Q: The target is a DUF4387 domain-containing protein from Jannaschia.

Target sequence: MSELGQIVERIRSKNAGPFWITIDIFCNADGYERVVVIPTEVFAERLRASGLKRFDLPELNVVKISLPRPQIQGSARDRDMHGAALANVLTGMPVL

Starting minibinder: SPEELLEQLEEIEDIILELFMIFRIASEGMSESERRIIKRISRIIFSSLMDIIESLLDDLEDEIESN

In silico complex, binder last:
Amino acid sequence: MSELGQIVERIRSKNAGPFWITIDIFCNADGYERVVVIPTEVFAERLRASGLKRFDLPELNVVKISLPRPQIQGSARDRDMHGAALANVLTGMPVL
Amino acid sequence: SPEELLEQLEEIEDIILELFMIFRIASEGMSESERRIIKRISRIIFSSLMDIIESLLDDLEDEIESN
């Protein structure tokens, strides 16, 4: 059992405008073959997110994931989920 | 600074990915022969640019880690 961050070259996440977060998973050829077979649902469950859009870019060995930016309601409504933090969540994801 | 240059290269990498996505979307309305040409251009241009950027990012990260 490896973690995703040990398999890939780089994971970078950013805010994409006010409503979306993008996560790019940069791989070499071997890593890409391991990552591209991971079902989208596995990423969604790890990120605790719905509405994911996934783009497999085999020419570049990149898997790109876009998700709606979550909103927090209640007494902690000022708290934002920064795009950069989601890369860390995926870095620790177990992969077979 | 190495840290500033790292951020600039990451921005360039993001631009290359954006251009690739635009290029790929534009090709979806093209003929099969045109798509083969586009796929070849993508491999030659975008893959080469990404390899160069990733190599430079690796070198800079090593520089930062080594003091």

All structures here are computed models, and all binding outcomes are predictions drawn from them.

Does binding go down after the binder edits Phe20→Lys and Ser47→Tyr?

A: Yes, predicted binding falls sharply. Binder Phe20, on helix 1, lies against target Leu57, Glu59 and Leu60, while Ser47, on helix 2, only grazes the target. The variant cannot be placed reliably, so its contacts are unknown. The starting sequence remains the working design.

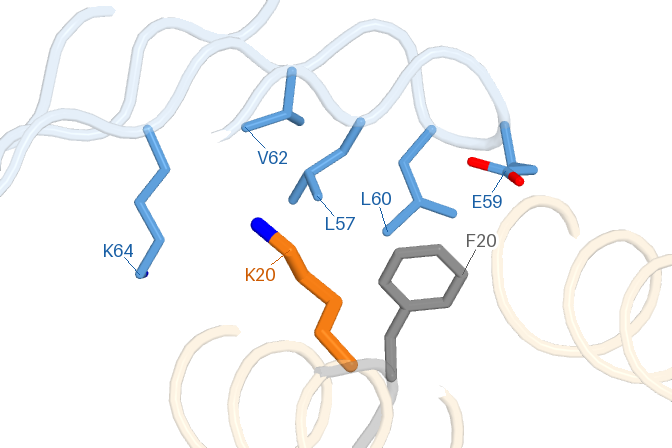
Phe20→Lys overlaid on the earlier pose near target Leu57, Glu59 and Leu60, with the old side chain gray, the new one orange and target residues blue. Each close-up shows one of several predicted models, with close polar atoms joined by dashes; only those that persist from model to model count as bonds in the text.

Q: Is binding preserved with Glu13→Phe, Phe46→Trp, Glu54→Thr and Leu57→Gln?

A: No, it is predicted to be greatly reduced. Binder Glu13 and Glu54 form salt bridges with target Arg12 and Arg10, respectively, which their neutral replacements cannot do. Losing those charges together may matter, but no dependable model shows this.

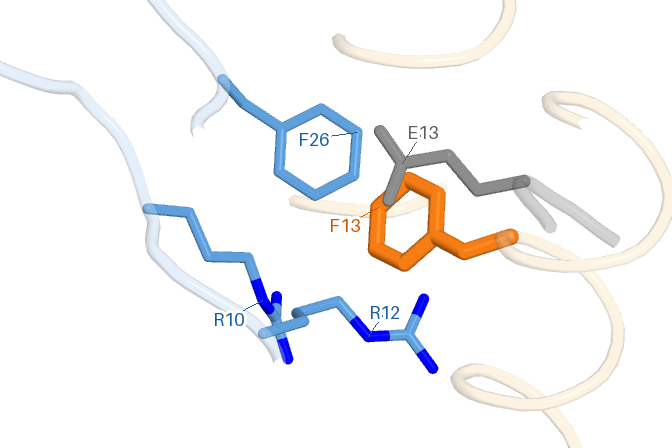
Glu13→Phe beside target Arg10, Arg12 and Phe26.

Q: Where does the variant with Glu10→Asp, Glu54→Thr, Asp58→Ser and Glu61→Asp land relative to the working design?

A: Far below it in predicted binding, with its placement uncertain. Binder Glu54, Asp58 and Glu61 all pair with target Arg10, and the edits neutralize or shorten each of them, plausibly depriving that arginine of partners. Binder Glu10, which rests on target Arg12, is shortened too.

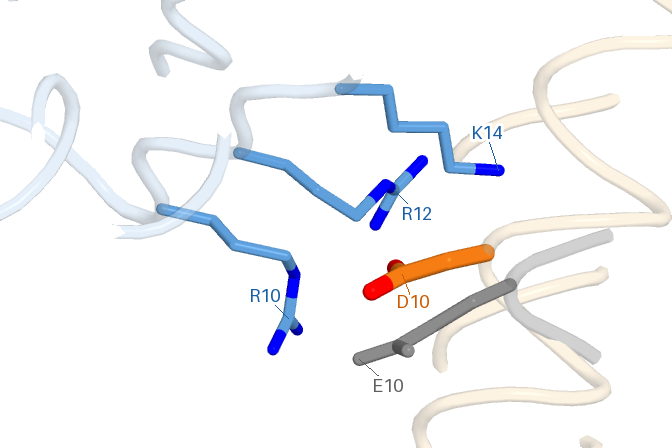
Glu10→Asp overlaid on the earlier pose near target Arg10, Arg12 and Lys14.

Q: Do Glu54→Ile and Leu57→Asp favor or disfavor binding?

A: They strongly disfavor it in the prediction. Both original binder residues lean on target Arg10, with Glu54 also pairing with its charge. Exchanging the acidic and hydrophobic positions keeps the net charge, so side-chain location may matter, although the new arrangement is unresolved.

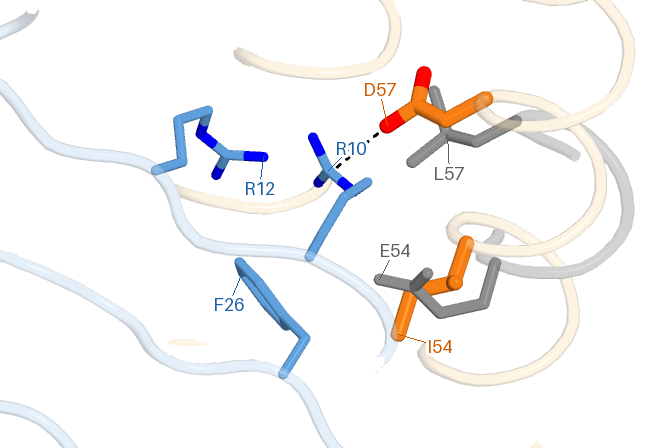
Glu54→Ile and Leu57→Asp beside target Arg10, Arg12 and Phe26.

Q: Would I regret ordering Glu13→Phe with Arg24→Tyr?

A: Probably; modelled binding gets much worse, and no trustworthy complex emerges. Phenylalanine cannot keep the salt bridge to target Arg12, and tyrosine may not reproduce binder Arg24's hydrogen bond to the backbone of target Asp56. Either edit could be responsible.

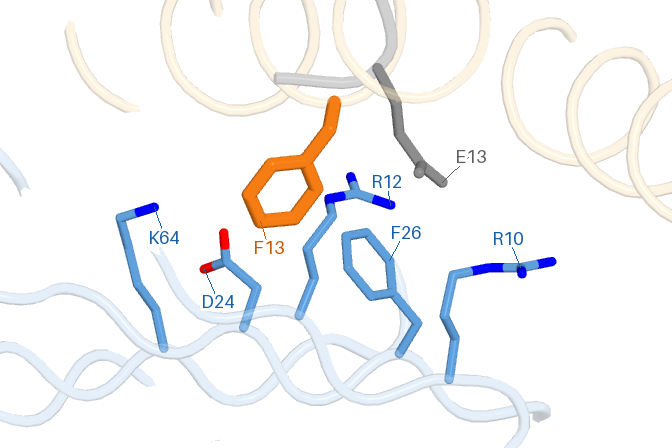
Glu13→Phe overlaid on the earlier pose near target Arg12 and Phe26.

Q: Does binding drop after Glu13→Gln and Leu57→Ile?

A: No, it is predicted to rise instead, and this becomes the working design. Binder Gln13 replaces the salt bridge to target Arg12 with a hydrogen bond and still rests on target Phe26. Binder Ile57 meets target Arg10 as leucine does. Both edits roughly conserve size, which may preserve the fit, but the contacts do not explain the gain.

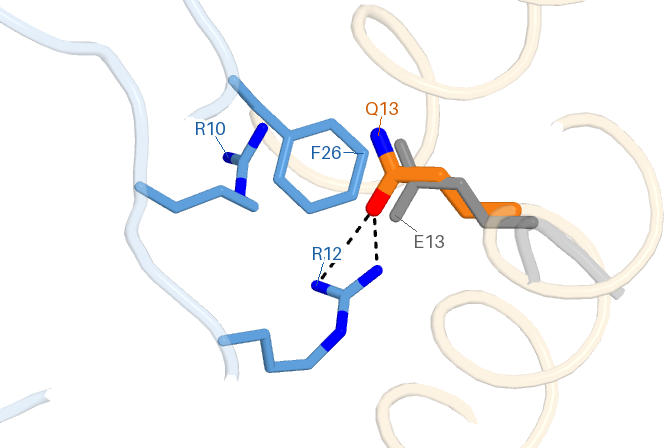
Glu13→Gln beside target Arg10, Arg12 and Phe26.

Q: Does binding hold up with Glu10→Asp, Leu17→Tyr, Phe46→Trp and Glu54→Asn?

A: No, the computed loss is large. Binder Leu17 sits against target Asp24, Phe26 and Val62; tyrosine hydrogen-bonds to Asp24 and shifts onto target Leu57 and Leu60. Binder Asp10 leaves target Arg12 for Lys14, Trp46 meets target Leu60, and Asn54 touches target Arg10 without a salt bridge. Elsewhere, binder Asp14 loses target Arg12 and binder Met21 loses target Phe55, suggesting that the new contacts come at the expense of existing ones.

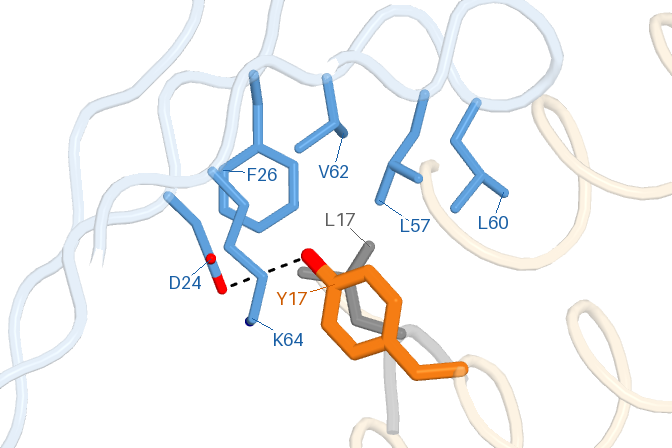
Leu17→Tyr among target Asp24, Phe26, Leu57 and Leu60.

Q: Where does Ser47→Gln with Asp58→Tyr land?

A: On par with the working design in predicted binding, so neither is kept. The longer binder Gln47 reaches target Glu59 and hydrogen-bonds to its backbone. Binder Tyr58 has no lasting contact, giving up both a salt bridge to target Arg10 and a like-charge approach to target Glu9. The gains and losses may cancel.

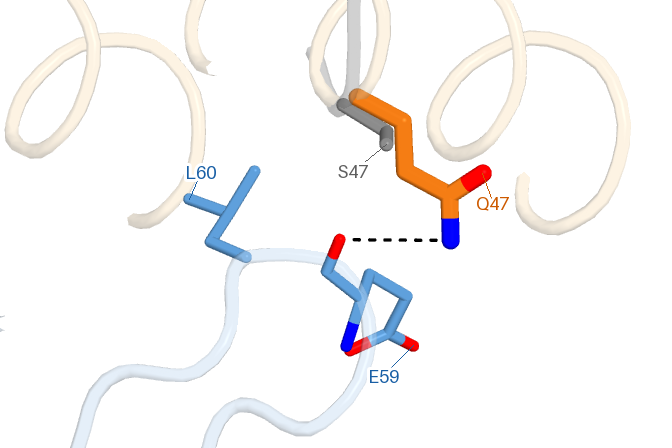
Ser47→Gln beside target Glu59 and Leu60.

Q: Do Gln13→Glu, Phe20→Asp, Arg43→Lys and Leu49→Met help or hinder binding?

A: They are predicted to do neither, and the working design stands. Binder Glu13 regains the salt bridge to target Arg12, Lys43 stays against target Glu59, and position 49 remains out of contact. Binder Asp20 keeps only target Leu60 from the ring's footprint, but binder Arg24 gains target Pro58 and a salt bridge to Glu59, perhaps compensating.

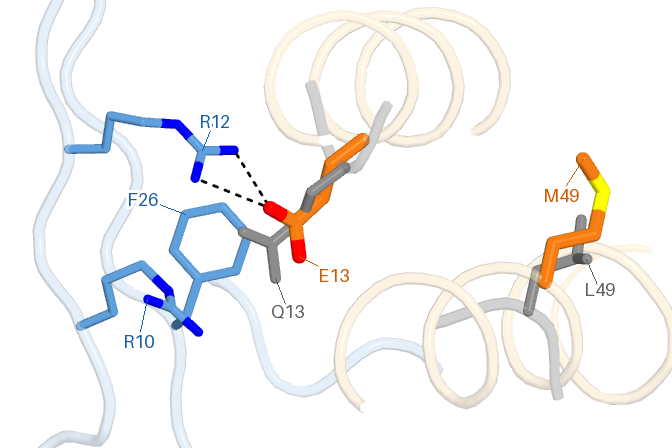
Gln13→Glu and Leu49→Met, shown with target Arg10, Arg12 and Phe26.

Q: Is Glu10→Gln with Asp14→Lys an order I'd regret?

A: Probably; expected binding is far weaker. Binder Asp14 pairs with target Arg12 and Lys14, despite lying near target Asp24. Reversing its charge while neutralizing binder Glu10 could repel that basic patch, though the variant's geometry is too uncertain to tell.

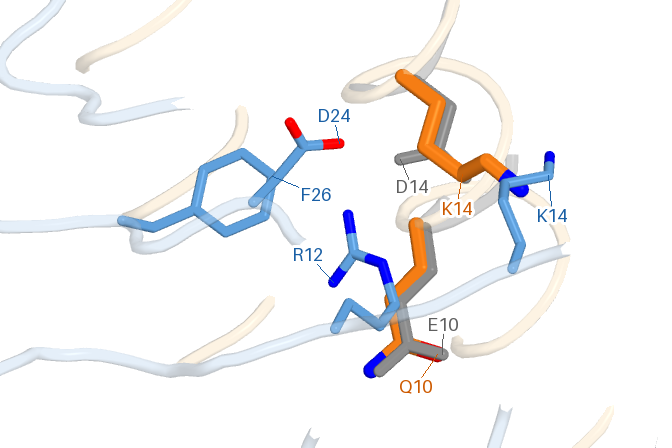
Asp14→Lys and Glu10→Gln overlaid on the earlier pose near target Arg12, Lys14 and Asp24.

Q: Does binding go down with Gln13→Pro and Phe20→Met?

A: Yes, steeply in the prediction, which finds no convincing placement. Proline cannot make glutamine's hydrogen bond to target Arg12 and, lacking a backbone NH, may distort helix 1. Methionine also replaces the ring lying on target Leu57, Glu59 and Leu60, so the effects cannot be separated.

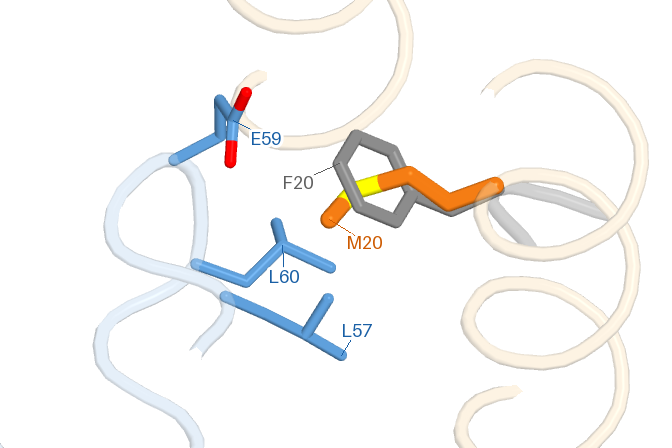
Phe20→Met beside target Leu57, Glu59 and Leu60.

Q: Is binding preserved with Asp14→Glu and Met21→Ala?

A: No, modelled binding is much reduced. The longer binder Glu14 leaves target Arg12 and Lys14 for Thr22 and Lys64, while staying near the like-charged Asp24. Binder Met21 covers target Phe55, Leu57 and Lys64, whereas alanine reaches only Phe55. Both the displaced charge and the thinner packing may contribute.

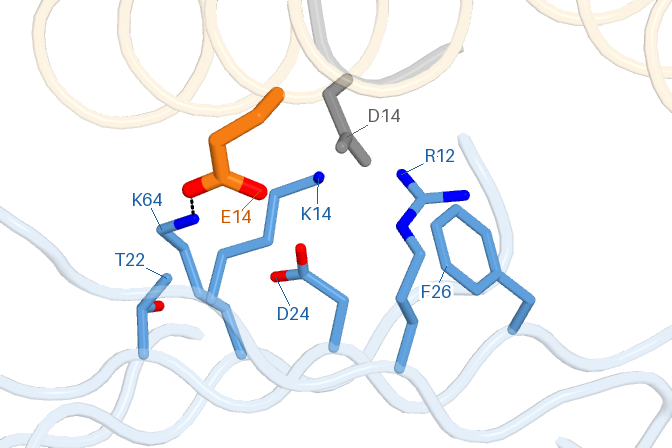
Asp14→Glu among target Arg12, Lys14, Thr22, Asp24 and Lys64.

Q: Where do Ile16→Val, Leu17→Ile, Ser27→Met and Arg43→Lys put the binder?

A: Above the working design in predicted binding, and all four are carried forward. Binder Ile17 retains target Phe26 but withdraws from Asp24 and Val62, and binder Lys43 keeps arginine's contact with target Glu59. Binder positions 16 and 27 have no persistent target contact before or after. Nothing in these contacts clearly accounts for the improvement.

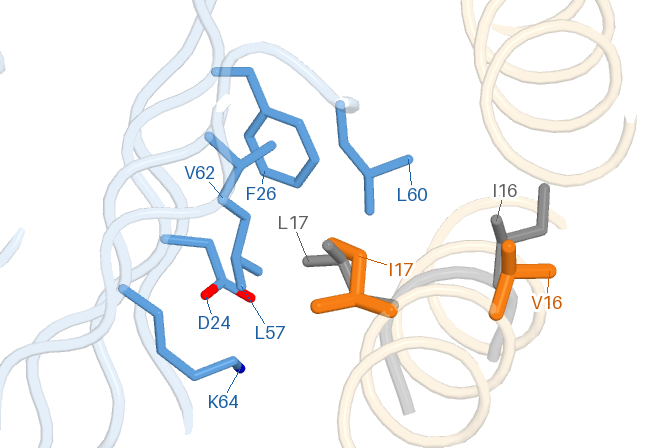
Leu17→Ile and Ile16→Val, shown with target Asp24, Phe26 and Val62.

Q: Do Met21→Ile and Glu54→Asn favor or disfavor binding?

A: They favor it in the prediction, and both join the working design. Binder Ile21 covers target Phe55, Leu57 and Lys64 just as methionine does, while Asn54 gives up the salt bridge to target Arg10 and only brushes the surface. A less flexible hydrophobic side chain may suit position 21, but neither edit is tested alone.

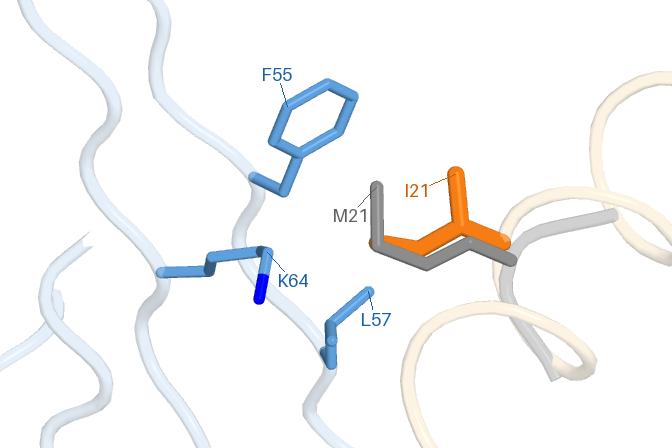
Met21→Ile beside target Phe55, Leu57 and Lys64.

Q: Would I regret choosing Asp14→Asn, Ile17→Thr, Phe46→Tyr and Glu61→Ala?

A: Probably; computed binding is far worse, without a reliable structure. The edits remove the charges pairing binder Asp14 with target Arg12 and Lys14, and binder Glu61 with target Arg10. Threonine also offers target Phe26 less hydrophobic surface. Any of these, or the edit at 46, could hurt.

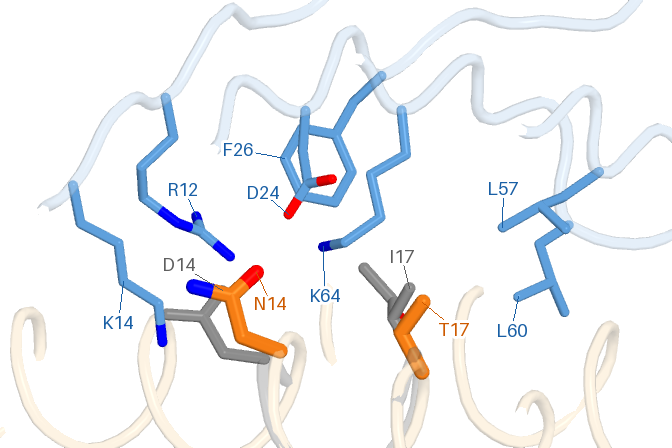
Ile17→Thr and Asp14→Asn overlaid on the earlier pose near target Arg12, Lys14 and Phe26.

Q: Does binding fall after Gln13→Glu, Leu19→Ala, Arg24→Gln and Phe46→Leu?

A: Yes, the predicted fall is large. Binder Glu13 pairs with target Arg10 and Arg12, Gln24 keeps the backbone hydrogen bond to target Asp56, and binder positions 19 and 46 still make little or no contact. However, binder Glu61 loses target Arg10, which now hydrogen-bonds to binder Asn54, and binder Phe20 loses target Leu57. The cause may be this wider rearrangement.

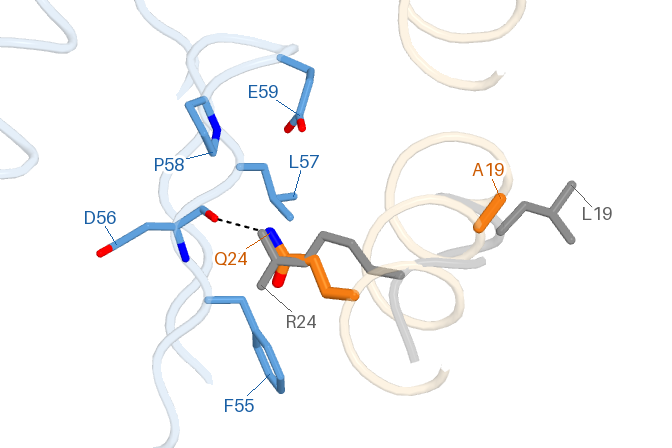
Arg24→Gln and Leu19→Ala, shown with target Asp56, Leu57 and Pro58.

Q: Is binding maintained with Lys39→Arg and Phe46→Leu?

A: No, it is expected to be much weaker. Binder position 39 loses a glancing contact with target Glu59, and Leu46, like phenylalanine, only skims target Leu60. Binder Glu10 gains a salt bridge to target Arg12, but binder Met50 comes off target Phe26, which may cost more.

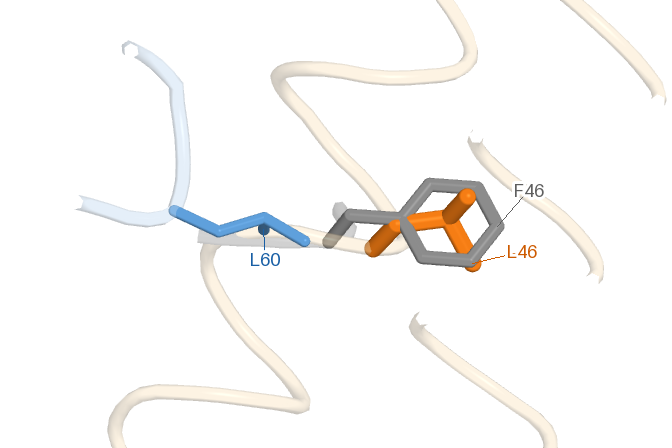
Phe46→Leu beside target Leu60.

Q: Where does Ile38→Thr with Phe46→Leu land?

A: Far below the working design in predicted binding. Binder position 38 stays out of contact and 46 remains marginal, yet binder Phe20, Lys43 and Met50 lose target Leu57, Glu59 and Phe26, respectively. Every variant containing Phe46→Leu fares badly, suggesting that the ring supports the interface indirectly, although other edits always accompany it.

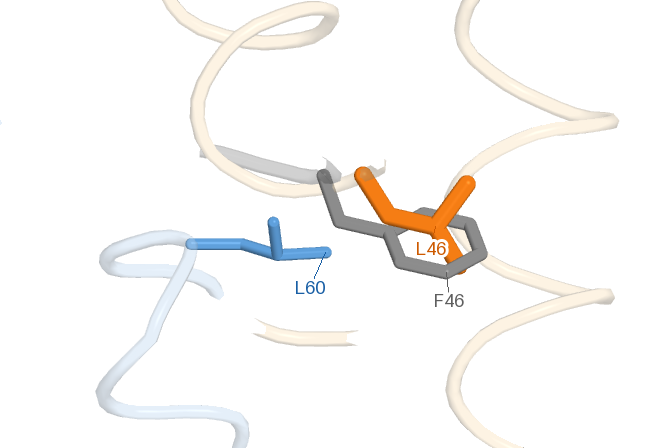
Phe46→Leu near target Leu60.

Q: Which design is best overall?

A: The working design carrying Glu13→Gln, Ile16→Val, Leu17→Ile, Met21→Ile, Ser27→Met, Arg43→Lys, Glu54→Asn and Leu57→Ile. Its predicted binding is far better than the start's, and its interface is modelled with confidence.

Final sequence: SPEELLEQLEEIQDIVIELFIIFRIAMEGMSESERRIIKRISKIIFSSLMDIINSLIDDLEDEIESN

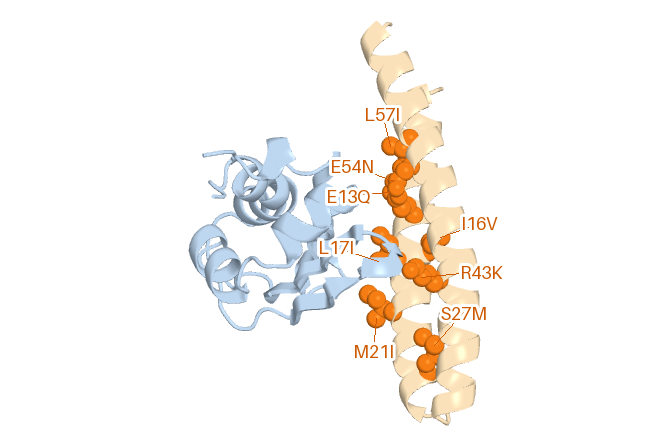
The final complex, with the target pale blue, the binder pale orange and side chains that differ from the start as orange spheres.

Q: What does this target want from a binder?

A: The predictions favor acids facing its basic residues: binder Asp14 for target Arg12 and Lys14, Glu18 for target Lys64, and Asp58 and Glu61 for target Arg10. Not every salt bridge is needed, since improved designs carry neutral Gln13, hydrogen-bonded to target Arg12, and Asn54.

They also favor hydrophobic side chains over the neighboring surface: binder Ile17 on target Phe26, Met50 on target Phe26 and Leu60, and Ile21 on target Phe55 and Leu57. Binder Phe20 extends that cover, though aspartate is tolerated there in one combination. Binder Arg24 donates a hydrogen bond to the backbone of target Asp56, and Lys43 rests on target Glu59.

On the binder, the predictions argue against replacing Glu10, Asp14, Arg24, Phe46 or Glu61, even with similar residues, and against phenylalanine or proline at 13, tyrosine or threonine at 17, and alanine at 21. Because every variant combines edits, these preferences remain inferences.